Q: What surface of the target does this binder cover?

A: The target is ATP synthase subunit delta from Sphingomonadaceae. The binder, a 66-residue miniprotein, lays two helices against the largely hydrophobic face of the target's C-terminal helix, while its long N-terminal loop crosses a neighbouring patch. All structures and changes in binding described here are predicted, not measured.

Q: The target sequence is: MEDGKRVETTGGIQASLSGRYAVALFDLARDGNALDTVATSLGAIKAAIAESADFKGLINNPVLSRDAAGKTIAAVASSMGIDPLTTKFLGVLAENRRLTQLPAIIRAYETLLSNHKGEVRADVTSAHPLDASQLSALQQSLRARVGRDVALDAKVDPAILGGLVVKIGSQMIDSSIRTRLNSLAQAMKG

The starting binder is: QPPFPFLNAGLYALSTPEERREVRRLLIELRAMFERLAPGMSPAKRRRNGRRLAELEEEYRQMVAQ

Predicted starting complex, target first:
Amino acid sequence: MEDGKRVETTGGIQASLSGRYAVALFDLARDGNALDTVATSLGAIKAAIAESADFKGLINNPVLSRDAAGKTIAAVASSMGIDPLTTKFLGVLAENRRLTQLPAIIRAYETLLSNHKGEVRADVTSAHPLDASQLSALQQSLRARVGRDVALDAKVDPAILGGLVVKIGSQMIDSSIRTRLNSLAQAMKG
Amino acid sequence: QPPFPFLNAGLYALSTPEERREVRRLLIELRAMFERLAPGMSPAKRRRNGRRLAELEEEYRQMVAQ
Repeated sequence: MEDGKRVETTGGIQASLSGRYAVALFDLARDGNALDTVATSLGAIKAAIAESADFKGLINNPVLSRDAAGKTIAAVASSMGIDPLTTKFLGVLAENRRLTQLPAIIRAYETLLSNHKGEVRADVTSAHPLDASQLSALQQSLRARVGRDVALDAKVDPAILGGLVVKIGSQMIDSSIRTRLNSLAQAMKG
Repeated sequence: QPPFPFLNAGLYALSTPEERREVRRLLIELRAMFERLAPGMSPAKRRRNGRRLAELEEEYRQMVAQ
């Protein structure tokens, strides 16, 4: 039995710092009627962290001065077309040496936005990247299943060989080829 | 619980020859296992497991024929 499994509490130590930054950004975006605009910008930043070792290195660089980090992140944000509020927010993170918190802050903002919209978040794992058409079809299918709008967070794991693993709310739907093959093997042995 | 309407989406991952070979290999192993274990299964269990295996084999054949 895993005693390390935790009941979600408000804030937690690490999440409470990241949560405070996320709430501040969320409140400003909501007041400025820019919630989705900021979400789009944060999505682009999230992709950059995943896809660019240079960008990931930038946000995690312990020896970069606050001024250098601020100038660099502003230049990158400008080249990516990041909205003004999010750009200013990145500057604040650089000034306070909190760029390393950016992945957690983005996750918290996405949760706040989903709660605001009454959406359910779903984690989707596939063997190969899903294109926009496949993601849209999946979103529609999940909406039909749960009766609410669904926000997808997609990731890739080739080890599943094919199919999808979907974690939505407290449910897990595993239709991966690997699990289907393993499930049949187990059924035959029992 | 029935599969999603895009159940054949699992075959999205059969885009490489290596992945197709691995799934084929696993299906061959499952067929061999079924043949070894079937005499000890109840008739209902044998029919159920045989049907599940045949369905997986057919899905594989349809996808690789694309």

How are the variants compared?

A: Each is compared with the baseline, the best design so far. Residues numbered up to 66 here belong to the binder, and those above 100 to the target.

Q: Trial 1 is L14N, in the N-terminal loop. What happens?

A: Predicted binding is essentially unchanged. The leucine only grazes target L161, whereas the asparagine makes a backbone hydrogen bond to H128. Binder F4 and F6 also shift their contacts, with no evident net benefit. The starting design remains the baseline.

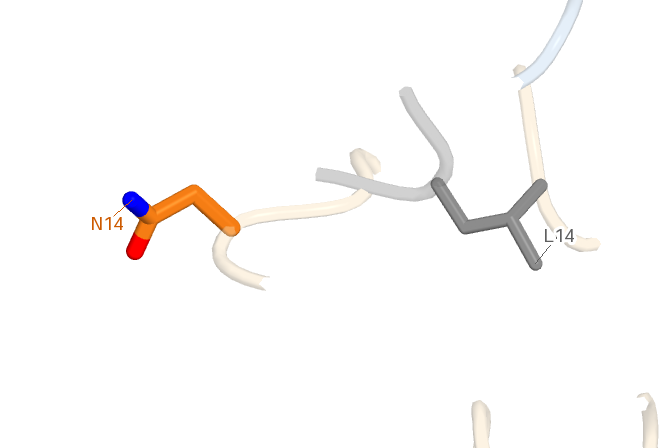
L14N is shown with the old binder laid onto the new pose, old side chain gray and new orange; target residues, blue in other close-ups, are too distant to appear. Throughout, dashed lines are the polar contacts of just the one model drawn; only those that persist from model to model count as bonds in the text.

Q: What about N8P, in the same loop, in trial 2?

A: Predicted binding stays about the same, so the replacement is dropped. N8 has no steady partner, while proline rests against target A137. Binder F6 meanwhile trades L138 and L164 for R145, so gains and losses may cancel.

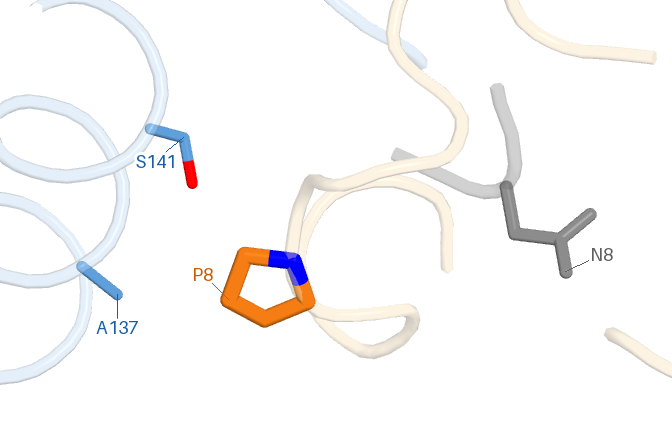
N8P is shown near target A137 and S141, with the old binder overlaid on the new pose.

Q: Trial 3 makes E19Q in helix 1. How does it fare?

A: It is predicted to improve binding and becomes the baseline. Glutamate touches and hydrogen-bonds to target H128; glutamine instead bonds to the backbone of P158. Its amide can donate a hydrogen bond to a backbone carbonyl, which a carboxylate cannot, and that plausibly explains the gain.

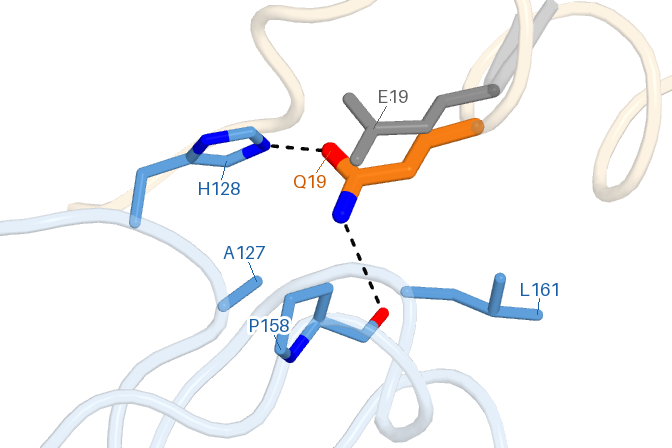
E19Q is shown among target A127, H128, P158 and L161.

Q: Trial 4 combines loop and helix 1 replacements, F4Y/Q19E. What follows?

A: Predicted binding is reduced, and the baseline stands. Tyrosine meets target R145 and I173 just as phenylalanine does, while position 19 gives up the P158 backbone and returns to H128. Since this reverses trial 3, Q19E is the likely cause, though F4Y may contribute.

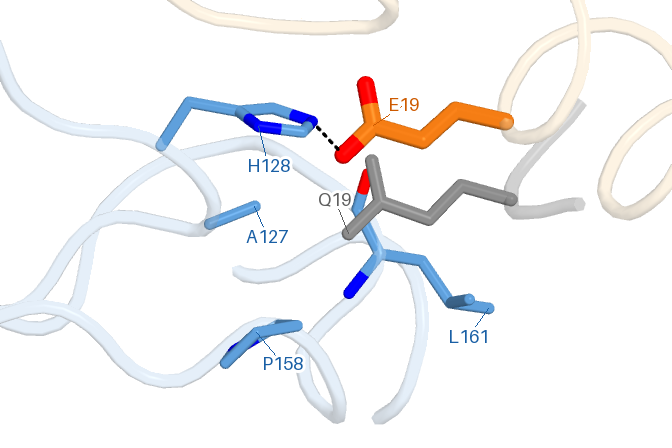
Q19E is shown with target A127, H128, P158 and L161.

Q: And P3Q, near the N-terminus, in trial 5?

A: Predicted binding is effectively unchanged, and P3 stays. Neither residue holds a steady target contact in this comparison. Farther along the loop, binder L11 and L14 gain contacts and Y12 loses one, apparently to little effect.

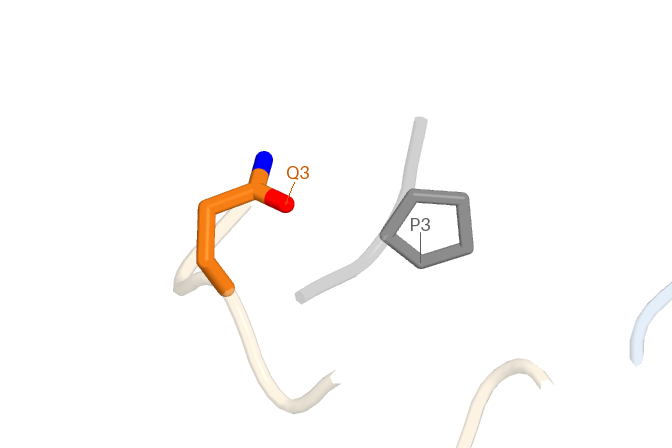
P3Q is shown with the old binder overlaid on the new pose and no target residue nearby.

Q: Trial 6 is F4Y/L30F, in the loop and helix 1. What is the result?

A: This variant is predicted to bind more weakly and is set aside. Y4 adds target L142 and a hydrogen bond to Q171. F30 keeps leucine's contacts with L181, A185 and M188 and adds L184, but binder L27 loses L181. The larger ring may disturb the fit between the helices, although neither replacement is isolated.

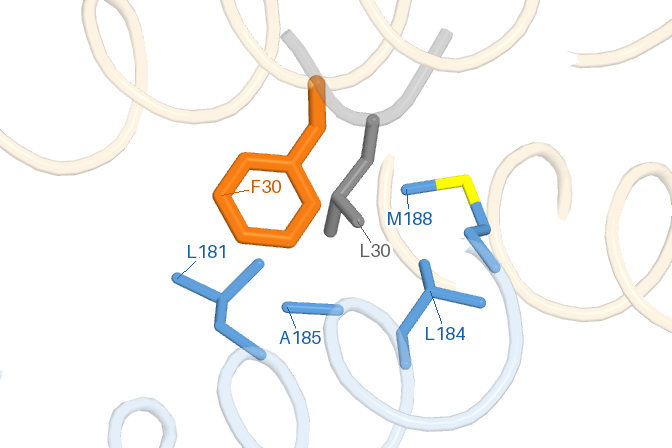
L30F is shown against target L181, L184, A185 and M188.

Q: What does L53S, in helix 2, do in trial 7?

A: It is predicted to impair binding, so L53 stays. Leucine sits against target L184, which the short, polar serine hardly reaches. The likely cost is lost hydrophobic cover on the target helix, and a regained contact between binder M33 and A185 does not make up for it.

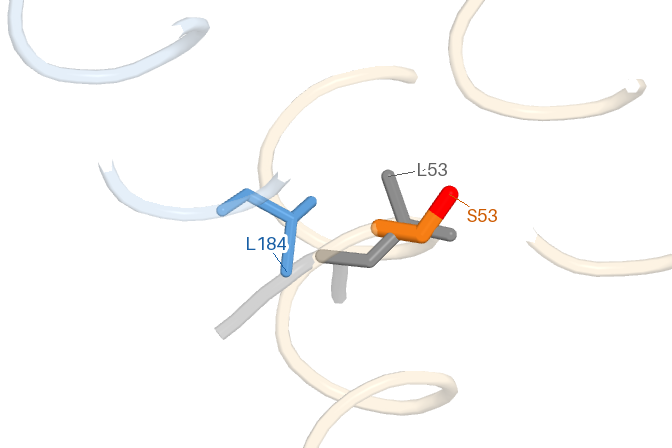
L53S is shown beside target L184.

Q: Trial 8 changes two loop aromatics, F4Y/Y12W. How does that compare?

A: Predicted binding is about level with the baseline, and neither is kept. Position 4 retains target I173 but loses R145, while position 12 moves from L164 to I177. One hydrophobic partner may simply stand in for another. The result also suggests that F4Y is not the main problem in trial 6.

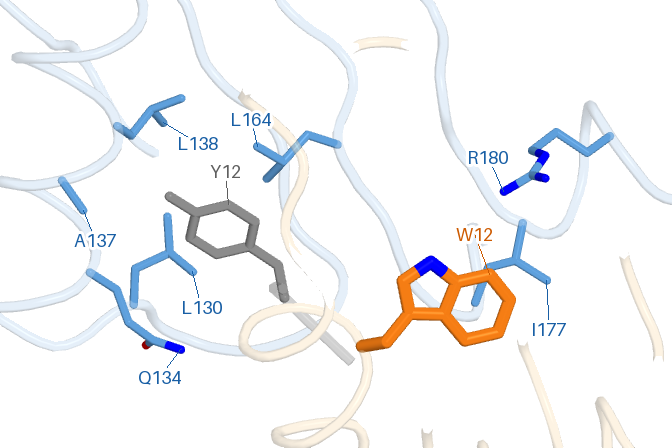
Y12W is shown with target residues including L130, Q134, L164 and I177.

Q: Trial 9 is L14N/L26Q, in the loop and helix 1. What happens?

A: Predicted binding is improved, and both enter the baseline. N14 lies against target H128, where leucine only brushes L161, G162 and I177. Q26 keeps leucine's contact with L181, and binder P3 and F4 find new partners. L14N alone makes little difference in trial 1, which points to L26Q or to a combined effect, perhaps involving Q19. The contacts at position 26 do not explain the gain.

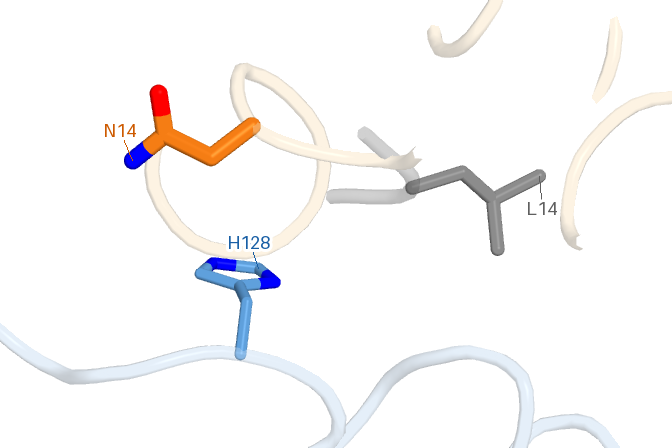
L14N is shown beside target H128, with the old binder overlaid on the new pose.

Q: How about E22Q/L27F, both in helix 1, in trial 10?

A: The pair is predicted to impair binding and is dropped. Position 22 still touches target L161, and position 27 still touches L181. Among other shifts, binder Q19 loses its bond to the P158 backbone and N49 loses L184. A bulkier residue at 27 might displace the helix, but the two effects cannot be separated.

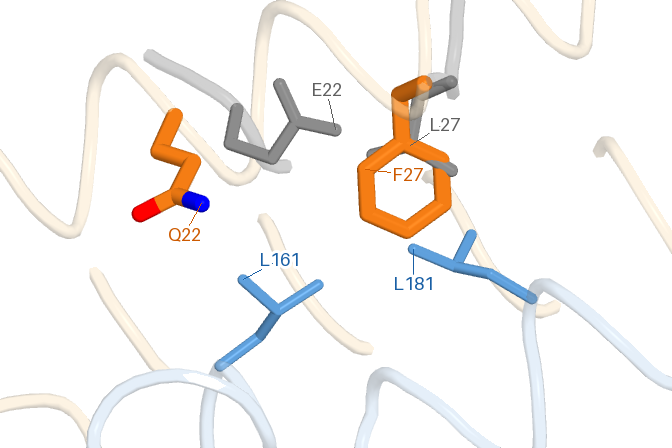
E22Q/L27F is shown with target L161 and L181.

Q: Trial 11 removes a hydroxyl from the loop with Y12F. Does it matter?

A: Predicted binding is practically unchanged, so Y12 remains. In this baseline tyrosine touches target G162 and I177, while phenylalanine keeps only G162. Neither the hydroxyl nor this particular contact with I177 appears essential.

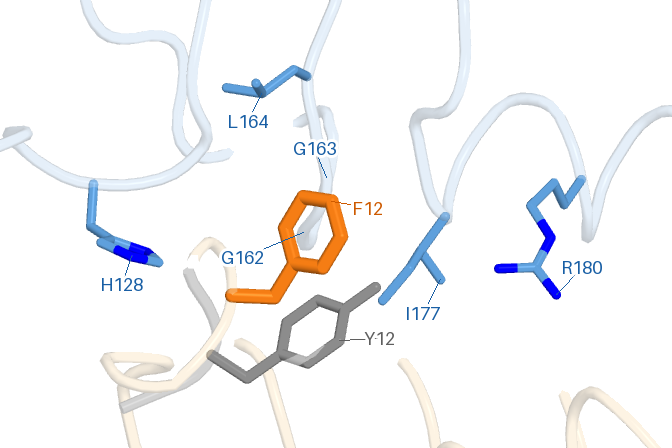
Y12F is shown with target residues including G162, G163, L164 and I177.

Q: Trial 12 places E59V in helix 2. What is the outcome?

A: The variant is predicted to bind more tightly and becomes the baseline. Glutamate forms a salt bridge with target R180; valine gives that up and settles against I177, which binder M63 now reaches too. The loop's backbone hydrogen bonds also rearrange. Exposed salt bridges compete with water, so covering the hydrophobic I177 is plausibly worth more than pairing the charges.

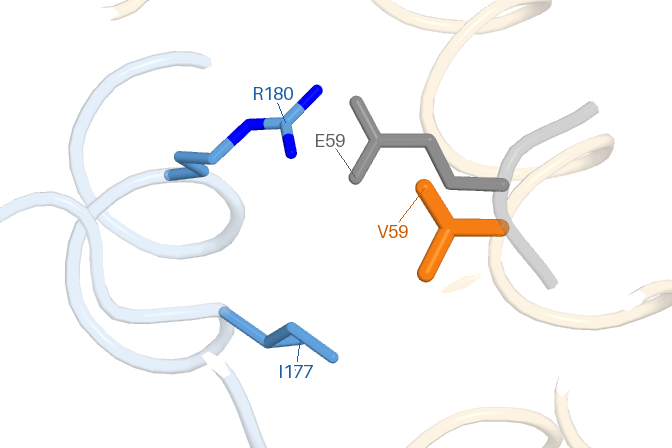
E59V is shown with target I177 and R180.

Q: And V23W, in helix 1, in trial 13?

A: Predicted binding is greatly reduced, and V23 stays. Valine nestles against target L161, whereas tryptophan reaches to I177, and binder V59 and M63 both lose their hold on that residue. The large ring seems to crowd helix 2 off the patch gained in trial 12.

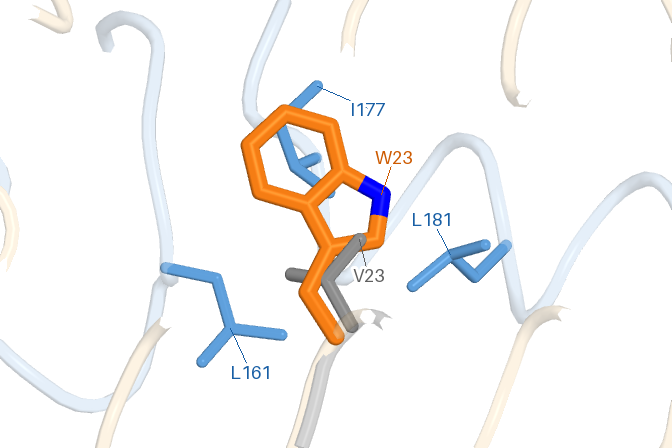
V23W is shown among target L161, I177 and L181.

Q: Trial 14 is F6L/L56Y, in the loop and helix 2. How does it do?

A: It is predicted to bind more weakly, so the baseline holds. Position 6 loses target S141 and finds no steady substitute. Y56 adds L184 to leucine's contacts with R180 and L181, but binder L30 loses M188, and P3 and L11 also lose contacts. Crowding by tyrosine is one possible reason, though this pair cannot establish it.

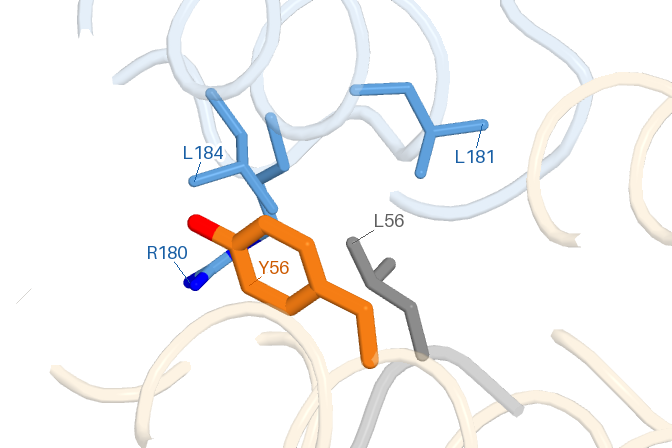
L56Y is shown against target R180, L181 and L184.

Q: What comes of A13M, in the loop, in trial 15?

A: There is no appreciable change in predicted binding, and A13 is retained. Alanine has no steady contact in this baseline, and methionine only skims target H128, while binder N14 no longer rests against it. The longer side chain appears to find no pocket.

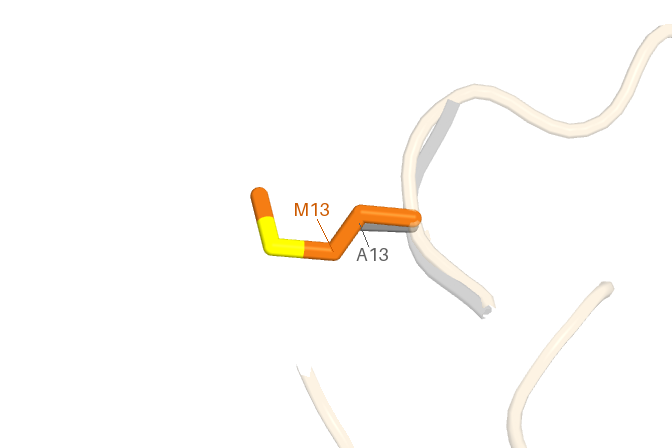
A13M is shown with no target residue close enough to draw.

Q: Trial 16 is M33V, in helix 1. What does it show?

A: Predicted binding is much the same, so M33 stays. Methionine touches target M188 and K189, and the shorter valine keeps only M188. Reaching K189 from here seems to add little.

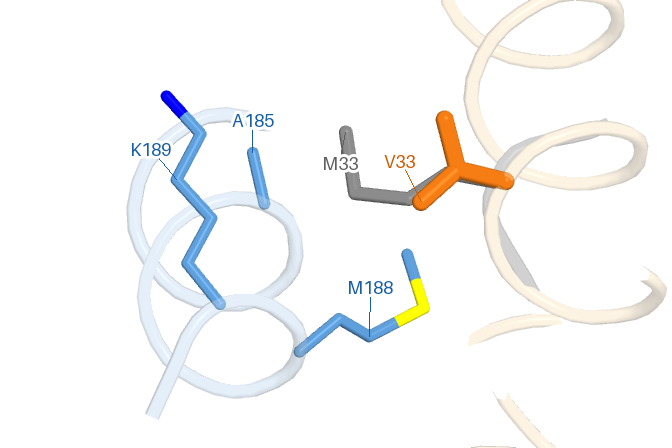
M33V is shown near target A185, M188 and K189.

Q: Trial 17 puts positive charges in the loop and helix 1 with F6R/E22K. What results?

A: Predicted binding is roughly unchanged, and neither is carried forward. Arginine loses phenylalanine's contact with target S141, while lysine touches L161 as glutamate does, probably through its aliphatic stem. Unless the effects cancel, both positions are tolerant, which casts more suspicion on L27F in trial 10 and L56Y in trial 14.

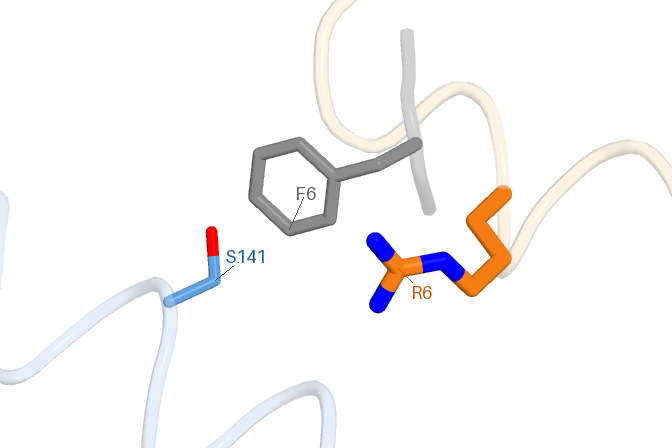
F6R is shown near target S141.

Q: And G10A, in the loop, in trial 18?

A: It leaves predicted binding essentially unchanged, and G10 stays. Glycine lightly brushes target Q134, and alanine brushes H128 as well. A backbone hydrogen bond to H128 passes from binder N14 to L11, and Q19 gains one to the A127 backbone, with no clear advantage.

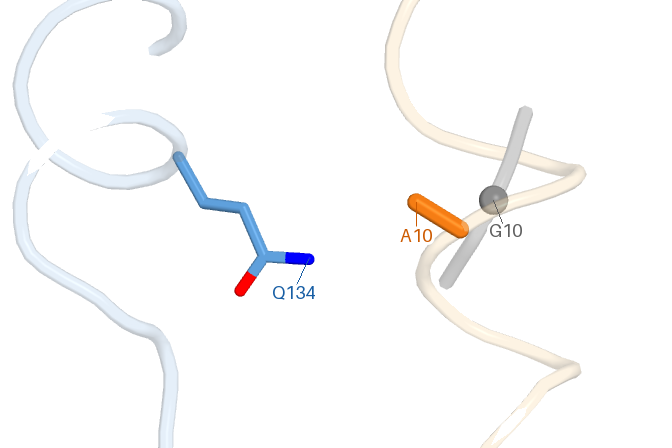
G10A is shown beside target Q134.

Q: Which design comes out best overall?

A: The baseline from trial 12, which carries L14N/E19Q/L26Q/E59V. It is predicted to bind far more tightly than the start, and its interface is modelled with confidence.

Its sequence is: QPPFPFLNAGLYANSTPEQRREVRRQLIELRAMFERLAPGMSPAKRRRNGRRLAELEEVYRQMVAQ

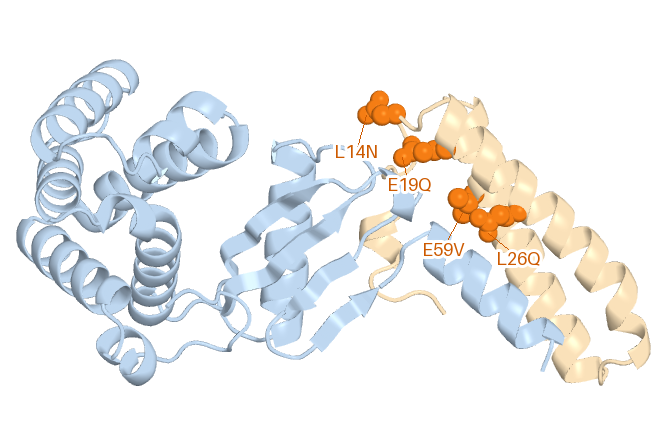
The final complex is shown with the target pale blue, the binder pale orange and the side chains that differ from the start as orange spheres.

Q: So what does this target want from a binder?

A: The predictions favor aliphatic side chains of moderate size along its C-terminal helix. Binder L27, L30, L53 and L56 cover target L181, L184 and M188, and V59 and M63 extend that cover to I177, in preference to a salt bridge with R180. Beside target L161, the compact valine suits position 23.

Near target H128 and P158, they favor a neutral amide that can donate a hydrogen bond, most clearly Q19. N14 and Q26 are supported only as a pair. In the loop, F4, L7 and L11 cover the hydrophobic patch around target L138, L164 and I173, while positions 3, 8, 10, 12 and 13 are indifferent to the replacements tried.

They argue against a small polar residue at 53, a return to glutamate at 19 and especially tryptophan at 23. Aromatics at 27, 30 and 56 also look unfavorable, though each appears only alongside another replacement. Along this target helix, the predictions favor a close fit over added bulk.